Designing an antibody Fv against a branched-chain amino acid ABC transporter permease

Target sequence, which may be one domain of the permease: MWDHIQKYWLTYAMGIVAGGLGALWKWVRGKFRTLDAMKEANLALLHDRLYQGCKHYIAQGHIDVDSLKNIEYLYRAYHALGGNGTGTELYTRVQKLPIKED

Starting Fv, with heavy and light chains each numbered sequentially: VH: EVQLVESGGGLVQPGRSLRLSCTASGFTSDNRRMSWVRQAPGKGLEWVAEIIKGVYEPHTEYAESVKGRFTISRDDSKSIVYLQMNSLRTEDTALYYCTRVINEDDDDEKDYWYYIDVWGKGTTVTVSS VL: DIQMTQSPSSVSASVGDRVTITCRASQSVENLLNWYQQKPGKAPKLLIYAATRLQSGVPSRFSGSGSGTDFTLTISSLQPEDFASYFCQQDYGFTSTFGGGTKVEME

Computed backbone of the complex, before any changes:
């Protein structure tokens, strides 16, 4: 009787621990999926802001210091999240614009 | 008068590293965009790298032939531009010019253009076994 | 990178000749093309910027034309001091690139 209870108690305890670890893993994986979605959403927003802002100043043919600060701030965040491609191309062109006040 | 003086060139073996320095005098606020241009003996000009002073951080670009091996940087408090050259190859043998790139614009037409207005004397880098 | 194809690689000419040098870009560089002159042992010197604009102090016998992909430097009447190498440079793309150069030498 006691040997049987001890035997099944250990199996039952191991099953609870395994179940708890599985539930924790599922919860943790769900949090990482949400963070990845937030990263992709932020990249999309930063890309759009860089695209619109950079195209505006490139068409204008110059940029003021405060606008350049804003573009650099956006690009720094974009690049830190792994953004590249068209956002970097437009940013490079903006960096070469003449600096002047409107 | 604006002057650029390069230093740090020399003879090195392939695979070694060398750091070039470019000291600017006669200007402070107009050295926003600086570059390195090299010329192998008896050959044409090759653009190597550029650095543009930023508000938060500098913007850099590299020629494909040096990307991943060379790093351009600047110390604006000292008016110095650096070129860190790692993993040097025999084809990197050249006279290295420090240059300043200036913007011009046409106020009425919203046009803009760039050119190198100041060249240094150059510093020679020789990479040979 | 934007490739710059400069031709000819060398020209033999006499004083008074008209010399034409061309550059072709692999893609449009708009008018962001410069021309430099380099004499032996010296750093290059700007002649023409924005494809067509003459730098201050450059003789009027030098002229530039073109836009987009095809550009031309012309020396209308070659002078003794014009024997040198000439380079085009684009500064439109991510990177800047120079043409291969044209050596103008005495015939």
């Amino acid at each position: 009787m006691w040997d049987h209870i001890q035997k099944y108690w250990l199996t039952y305890a191991m099953g609870i621990v395994a179940g708890g670890l599985g539930a924790l893993w599922k919860w943790v994986r769900g949090k990482f999926r949400t963070l990845d979605a937030m990263k992709e959403a932020n990249l999309a927003l930063l890309h759009d802001r860089l695209y619109q802002g950079c195209k505006h100043y490139i068409a204008q043919g110059h940029i003021d210091v405060d606008s350049l600060k804003n573009i650099e701030y956006l690009y720094r965040a974009y690049h830190a999240l792994g953004g590249n491609g068209t956002g970097t191309e437009l940013y490079t062109r903006v960096q070469k614009l003449p600096i002047k006040e409107d | 008068e604006v002057q650029l003086v390069e230093s740090g060139g020399g003879l090195v073996q392939p695979g070694r590293s060398l750091r070039l320095s470019c000291t600017a005098s006669g200007f402070t606020s107009d050295n926003r965009r600086m570059s390195w241009v090299r010329q192998a003996p008896g050959k044409g000009l090759e653009w190597v790298a550029e650095i543009i002073k930023g508000v938060y951080e500098p913007h850099t670009e590299y020629a494909e032939s040096v990307k991943g091996r060379f790093t351009i940087s600047r110390d604006d408090s000292k008016s110095i531009v650096y070129l860190q050259m790692n993993s040097l190859r025999t084809e990197d043998t050249a006279l290295y010019y420090c240059t300043r790139v200036i913007n011009e614009d046409d106020d009425d037409e919203k046009d803009y253009w760039y050119y190198i207005d100041v060249w240094g004397k150059g510093t020679t880098v020789t990479v040979s076994s | 990178d934007i490739q710059m194809t400069q031709s000819p690689s060398s020209v033999s000419a006499s004083v008074g000749d008209r010399v034409t040098i061309t550059c072709r870009a692999s893609q449009s560089v708009e008018n962001l093309l410069n021309w430099y002159q380099q004499k032996p042992g010296k750093a290059p010197k700007l002649l023409i910027y924005a494809a067509t604009r003459l730098q201050s102090g450059v003789p009027s016998r030098f002229s530039g034309s073109g836009s987009g992909t095809d550009f031309t430097l012309t020396i209308s009447s070659l002078q003794p001091e014009d024997f040198a190498s000439y380079f085009c440079q684009q500064d439109y793309g991510f990177t800047s690139t120079f043409g291969g150069g044209t050596k103008v030498e005495m015939e």

All structures and binding outcomes here are computed predictions, and none has been measured.

1. What happens when heavy R32Y in CDR-H1, heavy H59M in CDR-H2 and light Y92S in CDR-L3 are made together? They are predicted to impair binding, so the starting design remains the parent sequence, meaning the best design so far. The replacements remove a positive charge, an imidazole and a phenol ring. Neither design can be placed reliably on the target, so contacts cannot explain the loss.

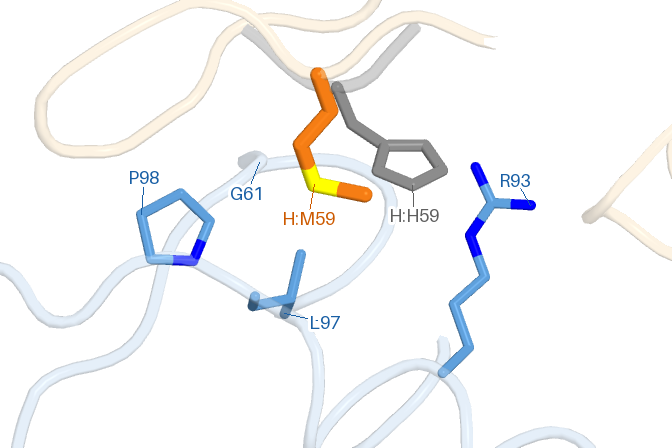
Heavy H59M with target Gly61, Arg93, Leu97 and Pro98 in blue, the old side chain in gray and the new in orange, with the old binder laid onto the new pose. In every panel, a dashed line is a polar contact in that particular model; the discussion ignores those that don't recur across predictions.

2. How does the Fv fare with heavy E57D, heavy Y112R and light F94I? Predicted binding is about the same, and the parent sequence stays. Unlike its parent, this variant has a defined position. Heavy Asp57 in CDR-H2 forms a backbone hydrogen bond to target Glu72 and a salt bridge with target Arg76, while light Ile94 rests against target Glu89. Heavy Arg112 in CDR-H3 touches target Gly61 and Pro98 and hydrogen-bonds to the Gly61 backbone, but repulsion from nearby target Lys100 may offset these contacts.

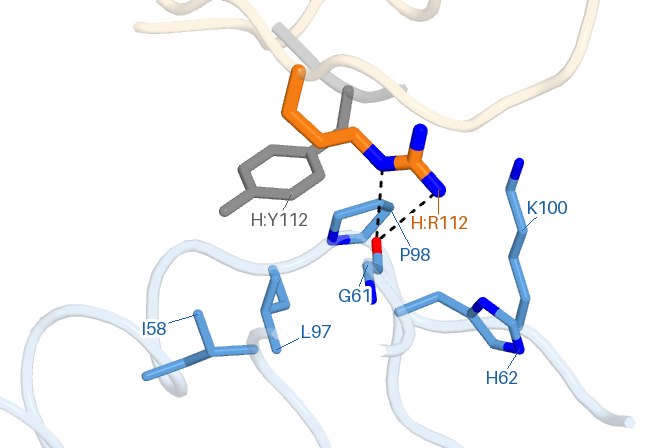
Heavy Y112R with target Ile58, Gly61, His62, Leu97, Pro98 and Lys100.

3. What comes of heavy G54Y and Y56T in CDR-H2, along with heavy D107E in CDR-H3? This variant is expected to be a weaker binder and is set aside. CDR-H2 gains a ring at one position and loses one at another, while an acid in CDR-H3 lengthens. The binding geometry is uncertain before and after, leaving the cause open.

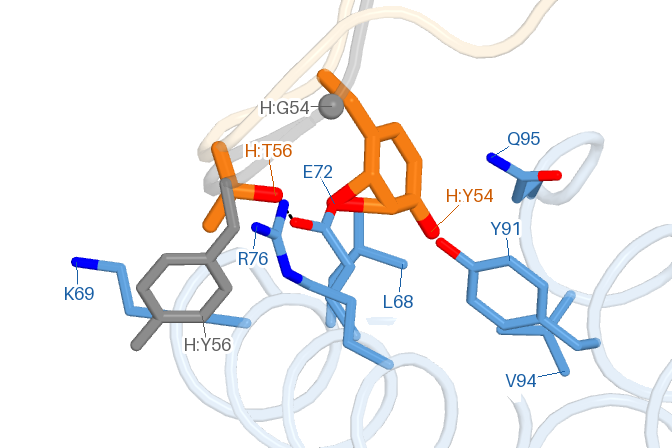
Heavy Y56T and G54Y with target Leu68, Lys69, Glu72, Arg76, Tyr91 and Gln95.

4. Does heavy Y114F in CDR-H3 make a difference? It is predicted to be harmless but brings no gain, so heavy Tyr114 stays. Phenylalanine keeps the ring and drops the hydroxyl, suggesting that the hydroxyl matters little in this parent sequence. Neither model offers dependable contacts.

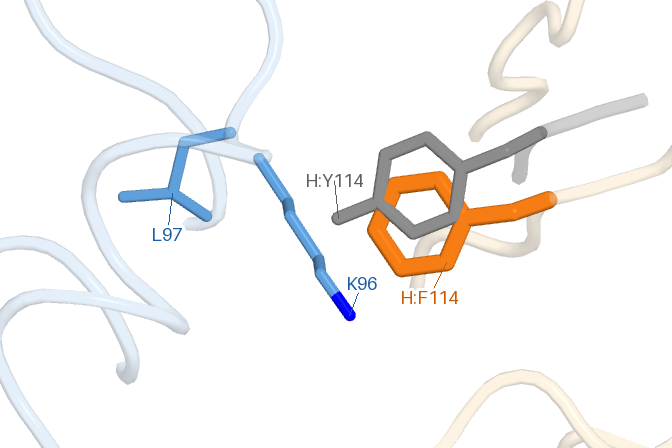
Heavy Y114F with target Lys96 and Leu97.

5. What is the effect of heavy G54H, heavy E57R and light D91N? The Fv is predicted to bind worse, and none is kept. Together they make CDR-H2 and CDR-L3 more positive and put a ring in place of a glycine. Without a trustworthy pose for either design, the effects of charge and shape cannot be separated.

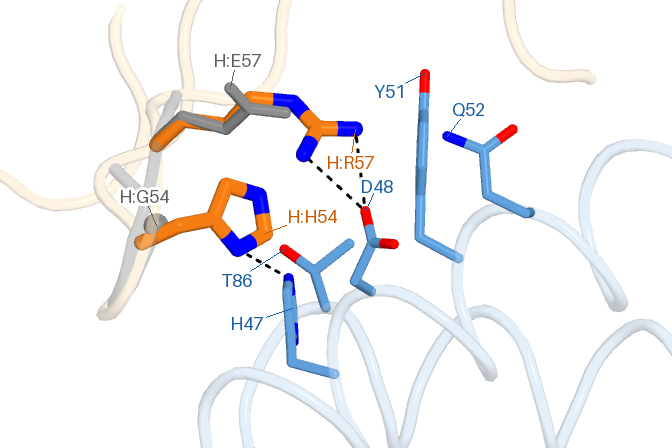
Heavy G54H and E57R with target His47, Asp48, Tyr51, Gln52 and Thr86, with the old binder laid onto the new pose.

6. What does heavy R32Y do on its own? It is predicted to be harmful, so heavy Arg32 stays. This isolates one replacement from round 1 and suggests that this CDR-H1 position prefers a long, charged hydrogen-bond donor to an aromatic ring. Both complexes are too uncertain to reveal a partner.

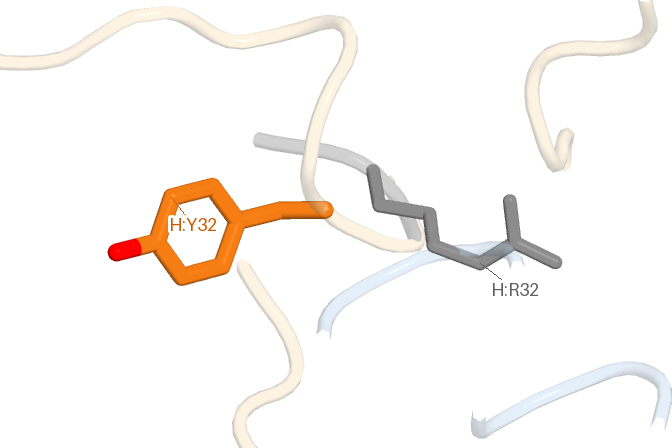
Heavy R32Y, with the old binder laid onto the new pose and no target residue close enough to draw.

7. How does light E30D in CDR-L1 affect binding? The prediction is essentially unchanged, and light Glu30 is retained. Aspartate carries the same charge on a shorter side chain and makes no consistent contact with the target. The parent sequence has no settled pose for comparison.

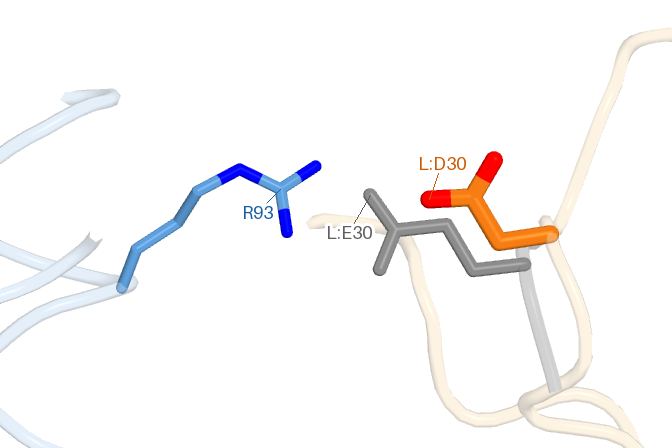
Light E30D with target Arg93.

8. What follows from heavy H59Y in CDR-H2 and heavy N103F in CDR-H3? The pair is predicted to impair binding and is dropped. Both replacements install larger aromatic side chains. Crowding is conceivable, but neither design docks clearly enough to show it.

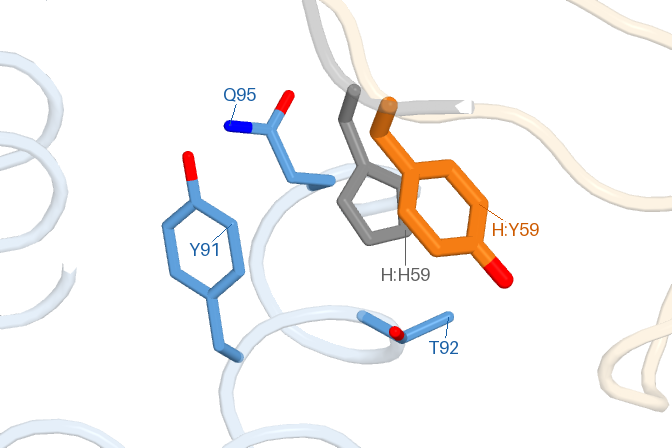
Heavy H59Y with target Tyr91, Thr92 and Gln95.

9. How does a variant with heavy G54N, K110H and Y114W compare? It is expected to be a weaker binder, so the parent sequence stands. CDR-H2 loses a glycine, while CDR-H3 trades a lysine for a mostly neutral histidine and takes on a larger ring. No reliable contacts account for the result.

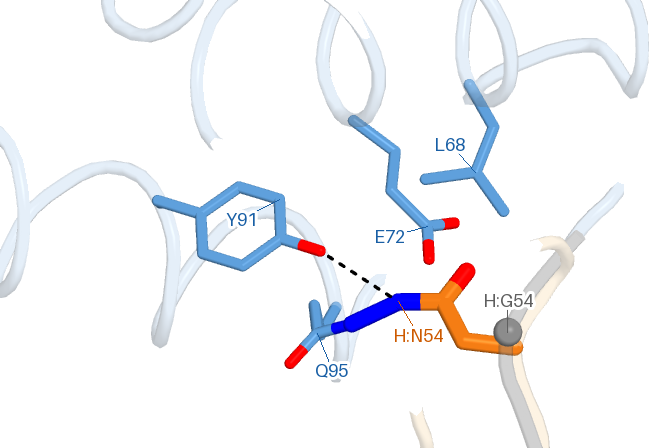
Heavy G54N with target Leu68, Glu72, Tyr91 and Gln95.

10. What about heavy G54H alone? The Fv is predicted to bind worse, and heavy Gly54 stays. Variants with tyrosine, asparagine or histidine here all fall behind, though only histidine is tested alone. The poses remain uncertain, but the loop may need glycine's small size or its access to unusual backbone angles.

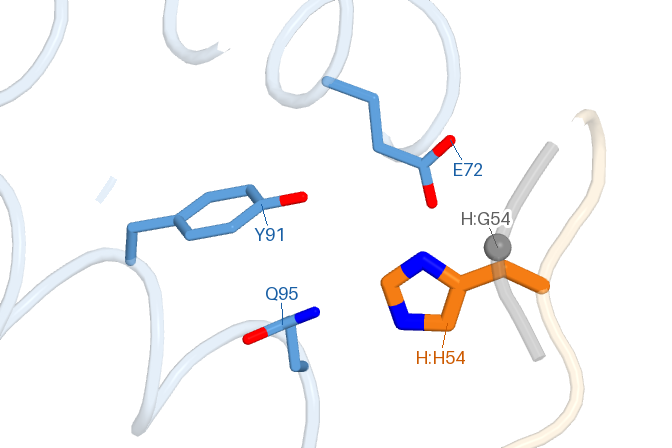
Heavy G54H with target Glu72, Tyr91 and Gln95.

11. Where do heavy V55Q and Y112A lead? Together they are predicted to be harmful, and neither is carried forward. One makes a small hydrophobic residue in CDR-H2 polar, and the other strips a ring from CDR-H3. Lost nonpolar surface is a plausible cause, although neither model places the Fv firmly enough to tell.

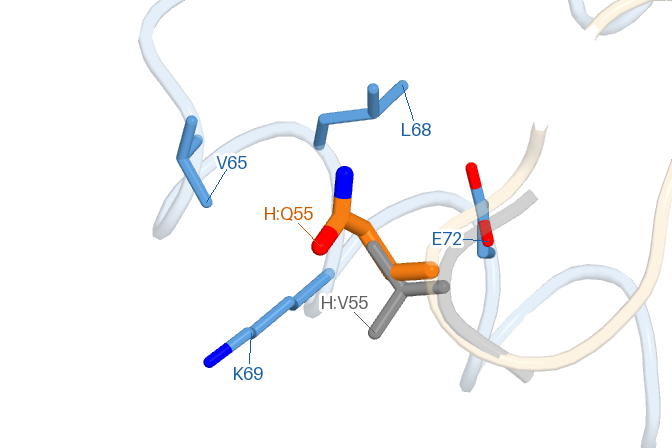
Heavy V55Q with target Val65, Leu68, Lys69 and Glu72.

12. What happens with heavy N103S and D105Y, both in CDR-H3? They are predicted to improve binding greatly, and this variant becomes the parent sequence. An uncertain pose gives way to a defined one. Heavy Ser103 hydrogen-bonds to the backbone of target Lys96 and lies against target Pro98, while heavy Tyr105 meets target loop residues Gly61, His62, Pro98 and Lys100. Serine may fit close to the backbone while the broad ring covers the neighboring loops, but this round cannot divide the credit.

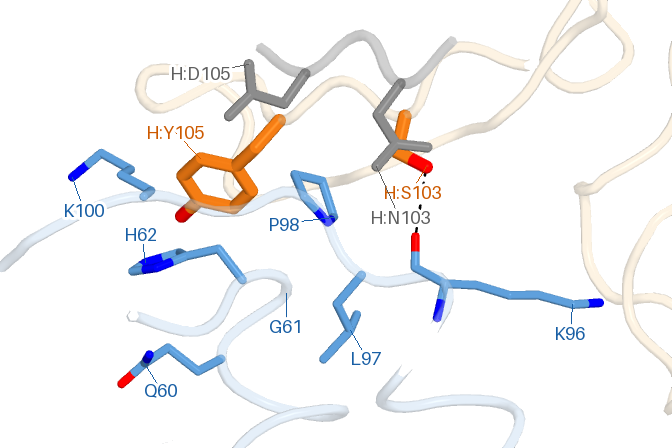
Heavy D105Y and N103S with target Gly61, His62, Lys96, Pro98 and Lys100.

13. How does the new parent sequence respond to heavy S103W? It is predicted to bind far worse, so heavy Ser103 stays. Serine's hydrogen bond to the target Lys96 backbone and its contact with target Pro98 disappear, along with any dependable placement of the Fv. Tryptophan is probably too bulky for so close an approach, which would also fit the result with phenylalanine in round 8.

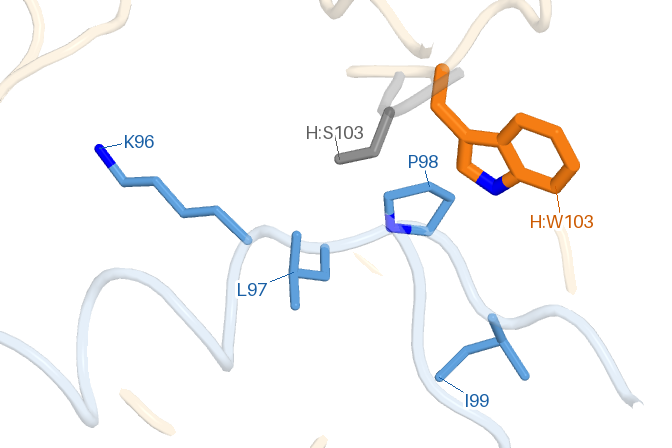
Heavy S103W with target Lys96, Leu97, Pro98 and Ile99.

14. What do heavy Y112F and light D91G do together? The variant is expected to be a much weaker binder and is discarded. In the parent sequence, heavy Tyr112 sits against target Gly61, Leu97 and Pro98, and light Asp91 engages target Lys96 through a salt bridge and a backbone hydrogen bond. The variant has no clear pose. Losing the charge pair is a plausible cause, but the missing tyrosine hydroxyl could also matter.

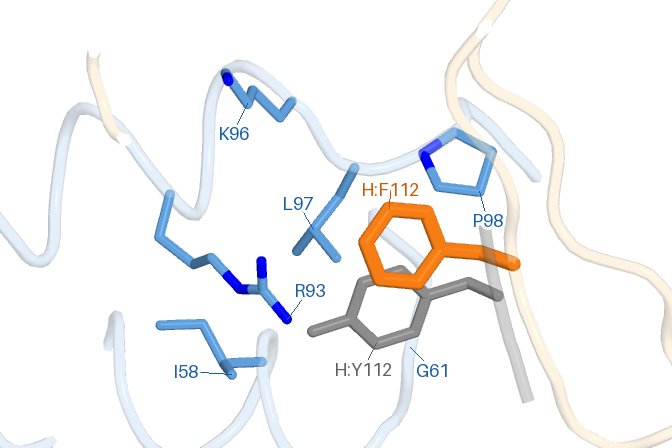
Heavy Y112F with target Ile58, Gly61, Arg93, Lys96, Leu97 and Pro98.

15. What results from heavy E57S, heavy Y105R and light F94Y? The set is predicted to impair binding and is not kept. Heavy Glu57 only grazes target Glu72 and Arg76, whereas serine makes a backbone hydrogen bond to Glu72. Light Tyr94 keeps phenylalanine's contacts with target Glu89 and Thr92 but loses Thr88. Heavy Arg105 still touches target His62 and Pro98 and adds a hydrogen bond to His62, but it loses target Gly61 and brings positive charge near target Lys100. That repulsion may contribute, though no replacement is isolated.

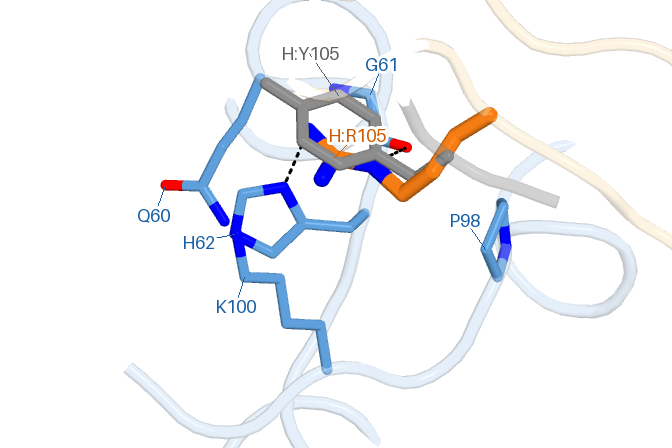
Heavy Y105R with target Gln60, Gly61, His62, Pro98 and Lys100.

16. How does light F94P in CDR-L3 turn out? It is predicted to be helpful and joins the parent sequence. Proline keeps the contacts with target Glu89 and Thr92 while giving up Thr88. Elsewhere, heavy Arg32 gains a hydrogen bond to target Gln95, and heavy Glu61 comes against target Thr92. The smaller, more rigid residue may let the Fv settle differently along this helix.

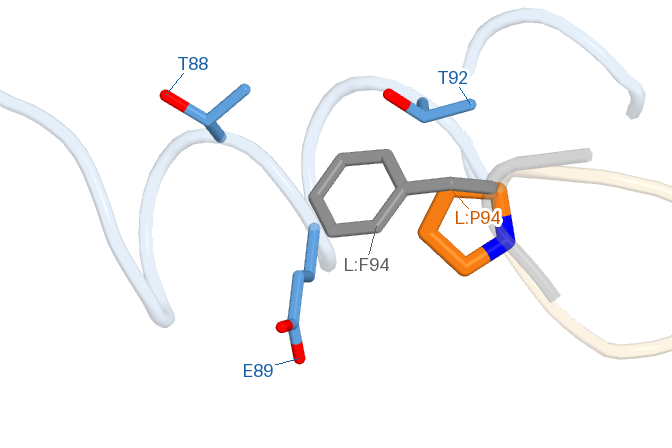
Light F94P with target Thr88, Glu89 and Thr92.

17. What is the effect of heavy D108E in CDR-H3? The Fv is predicted to bind about as well as before, and heavy Asp108 stays. Neither acid makes a lasting contact with the target, which probably explains why the extra length matters little.

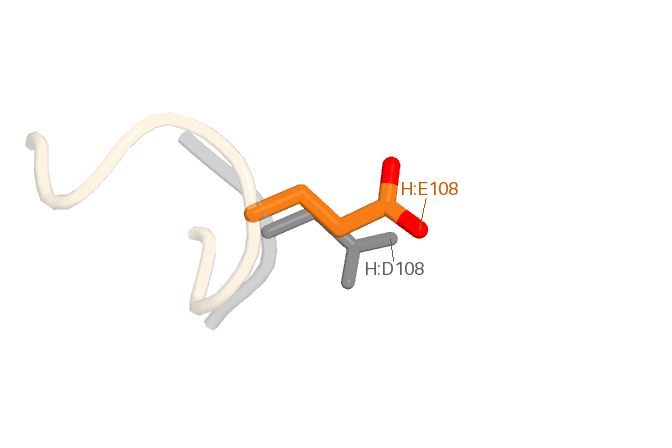
Heavy D108E, with no target residue close enough to draw.

18. What comes of heavy Y56I, heavy Y114S and light P94I? This variant is expected to be a stronger binder, and all three are kept. Heavy Ile56 retains tyrosine's contacts with target Lys69, Glu72 and Tyr73, including the backbone hydrogen bond to Glu72, but loses Arg76. Heavy Ser114 gives up tyrosine's contact with target Lys96, and light Ile94 keeps target Glu89 but loses Thr92. Elsewhere, heavy Val55 shifts its packing from target Glu72 to Val65, and heavy Glu57 gains a backbone hydrogen bond to target Glu72. Heavy Ile52 parts from target Lys96, as does heavy Glu61 from target Thr92. CDR-H2 may sit more favorably on its helix, but these mixed changes do not clearly explain the gain.

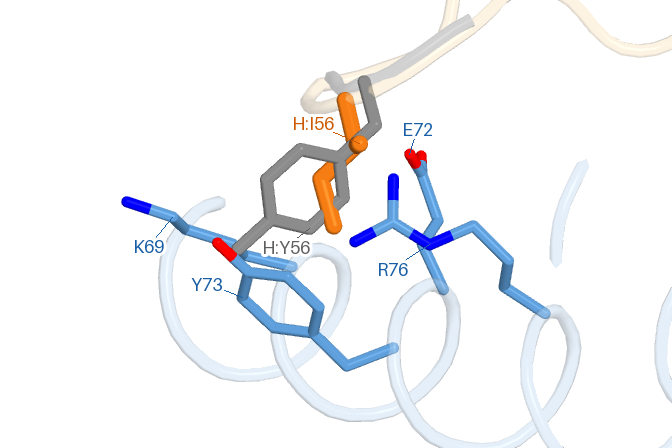
Heavy Y56I with target Lys69, Glu72, Tyr73 and Arg76.

The round 18 variant is the best overall and is predicted to bind far better than the start, with a confidently modelled interface. It carries heavy Y56I, N103S, D105Y and Y114S, together with light F94I.

Final sequence: VH: EVQLVESGGGLVQPGRSLRLSCTASGFTSDNRRMSWVRQAPGKGLEWVAEIIKGVIEPHTEYAESVKGRFTISRDDSKSIVYLQMNSLRTEDTALYYCTRVISEYDDDEKDYWSYIDVWGKGTTVTVSS VL: DIQMTQSPSSVSASVGDRVTITCRASQSVENLLNWYQQKPGKAPKLLIYAATRLQSGVPSRFSGSGSGTDFTLTISSLQPEDFASYFCQQDYGITSTFGGGTKVEME

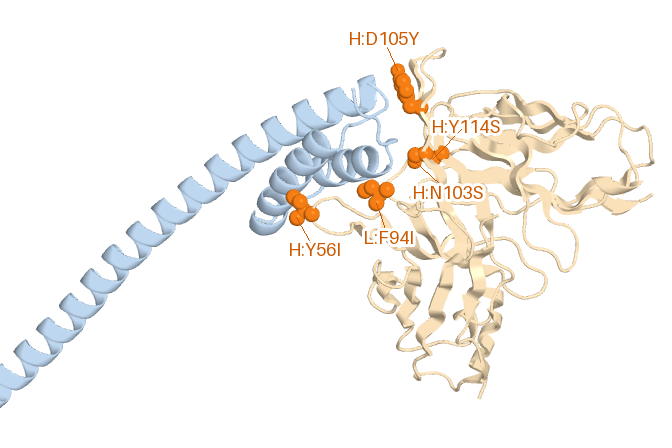
The whole final complex, with the target in pale blue, the binder in pale orange and the side chains that differ from the start as orange spheres.

What does this target want from a binder? At the target loops around Gly61 and Pro98, the predictions favor a small hydrogen-bonding residue at heavy 103 and tyrosines at heavy 105 and 112. The serine reaches the target Lys96 backbone, and both rings lie against the loops. Heavy Ser103 and Tyr105, as a pair, bring the largest predicted gain.

Along the target helix from Glu89 to Lys96, the models favor complementary charges and hydrogen bonds. Light Asp91 pairs with target Lys96, which also receives a backbone hydrogen bond from light Gly93. Light Glu30 forms a salt bridge with target Arg93, and light Tyr92 hydrogen-bonds to the same residue. Heavy Arg32 hydrogen-bonds to target Gln95, and heavy His59 to target Thr92. At light 94, proline is favored over phenylalanine, and isoleucine is compatible with the best design.

On the target helix from Val65 to Tyr73, the favored design packs branched hydrophobic side chains at heavy 55 and 56, while the backbone of heavy 55 to 57 hydrogen-bonds to target Glu72. Heavy 108 and 114 make no lasting contact in that design.

The predictions argue against tryptophan at heavy 103, tyrosine at heavy 32 and histidine, or probably any larger residue, in place of heavy Gly54. Less directly, since these replacements come in groups, they also caution against removing the acid at light 91 and against placing positive charge beside target Lys100.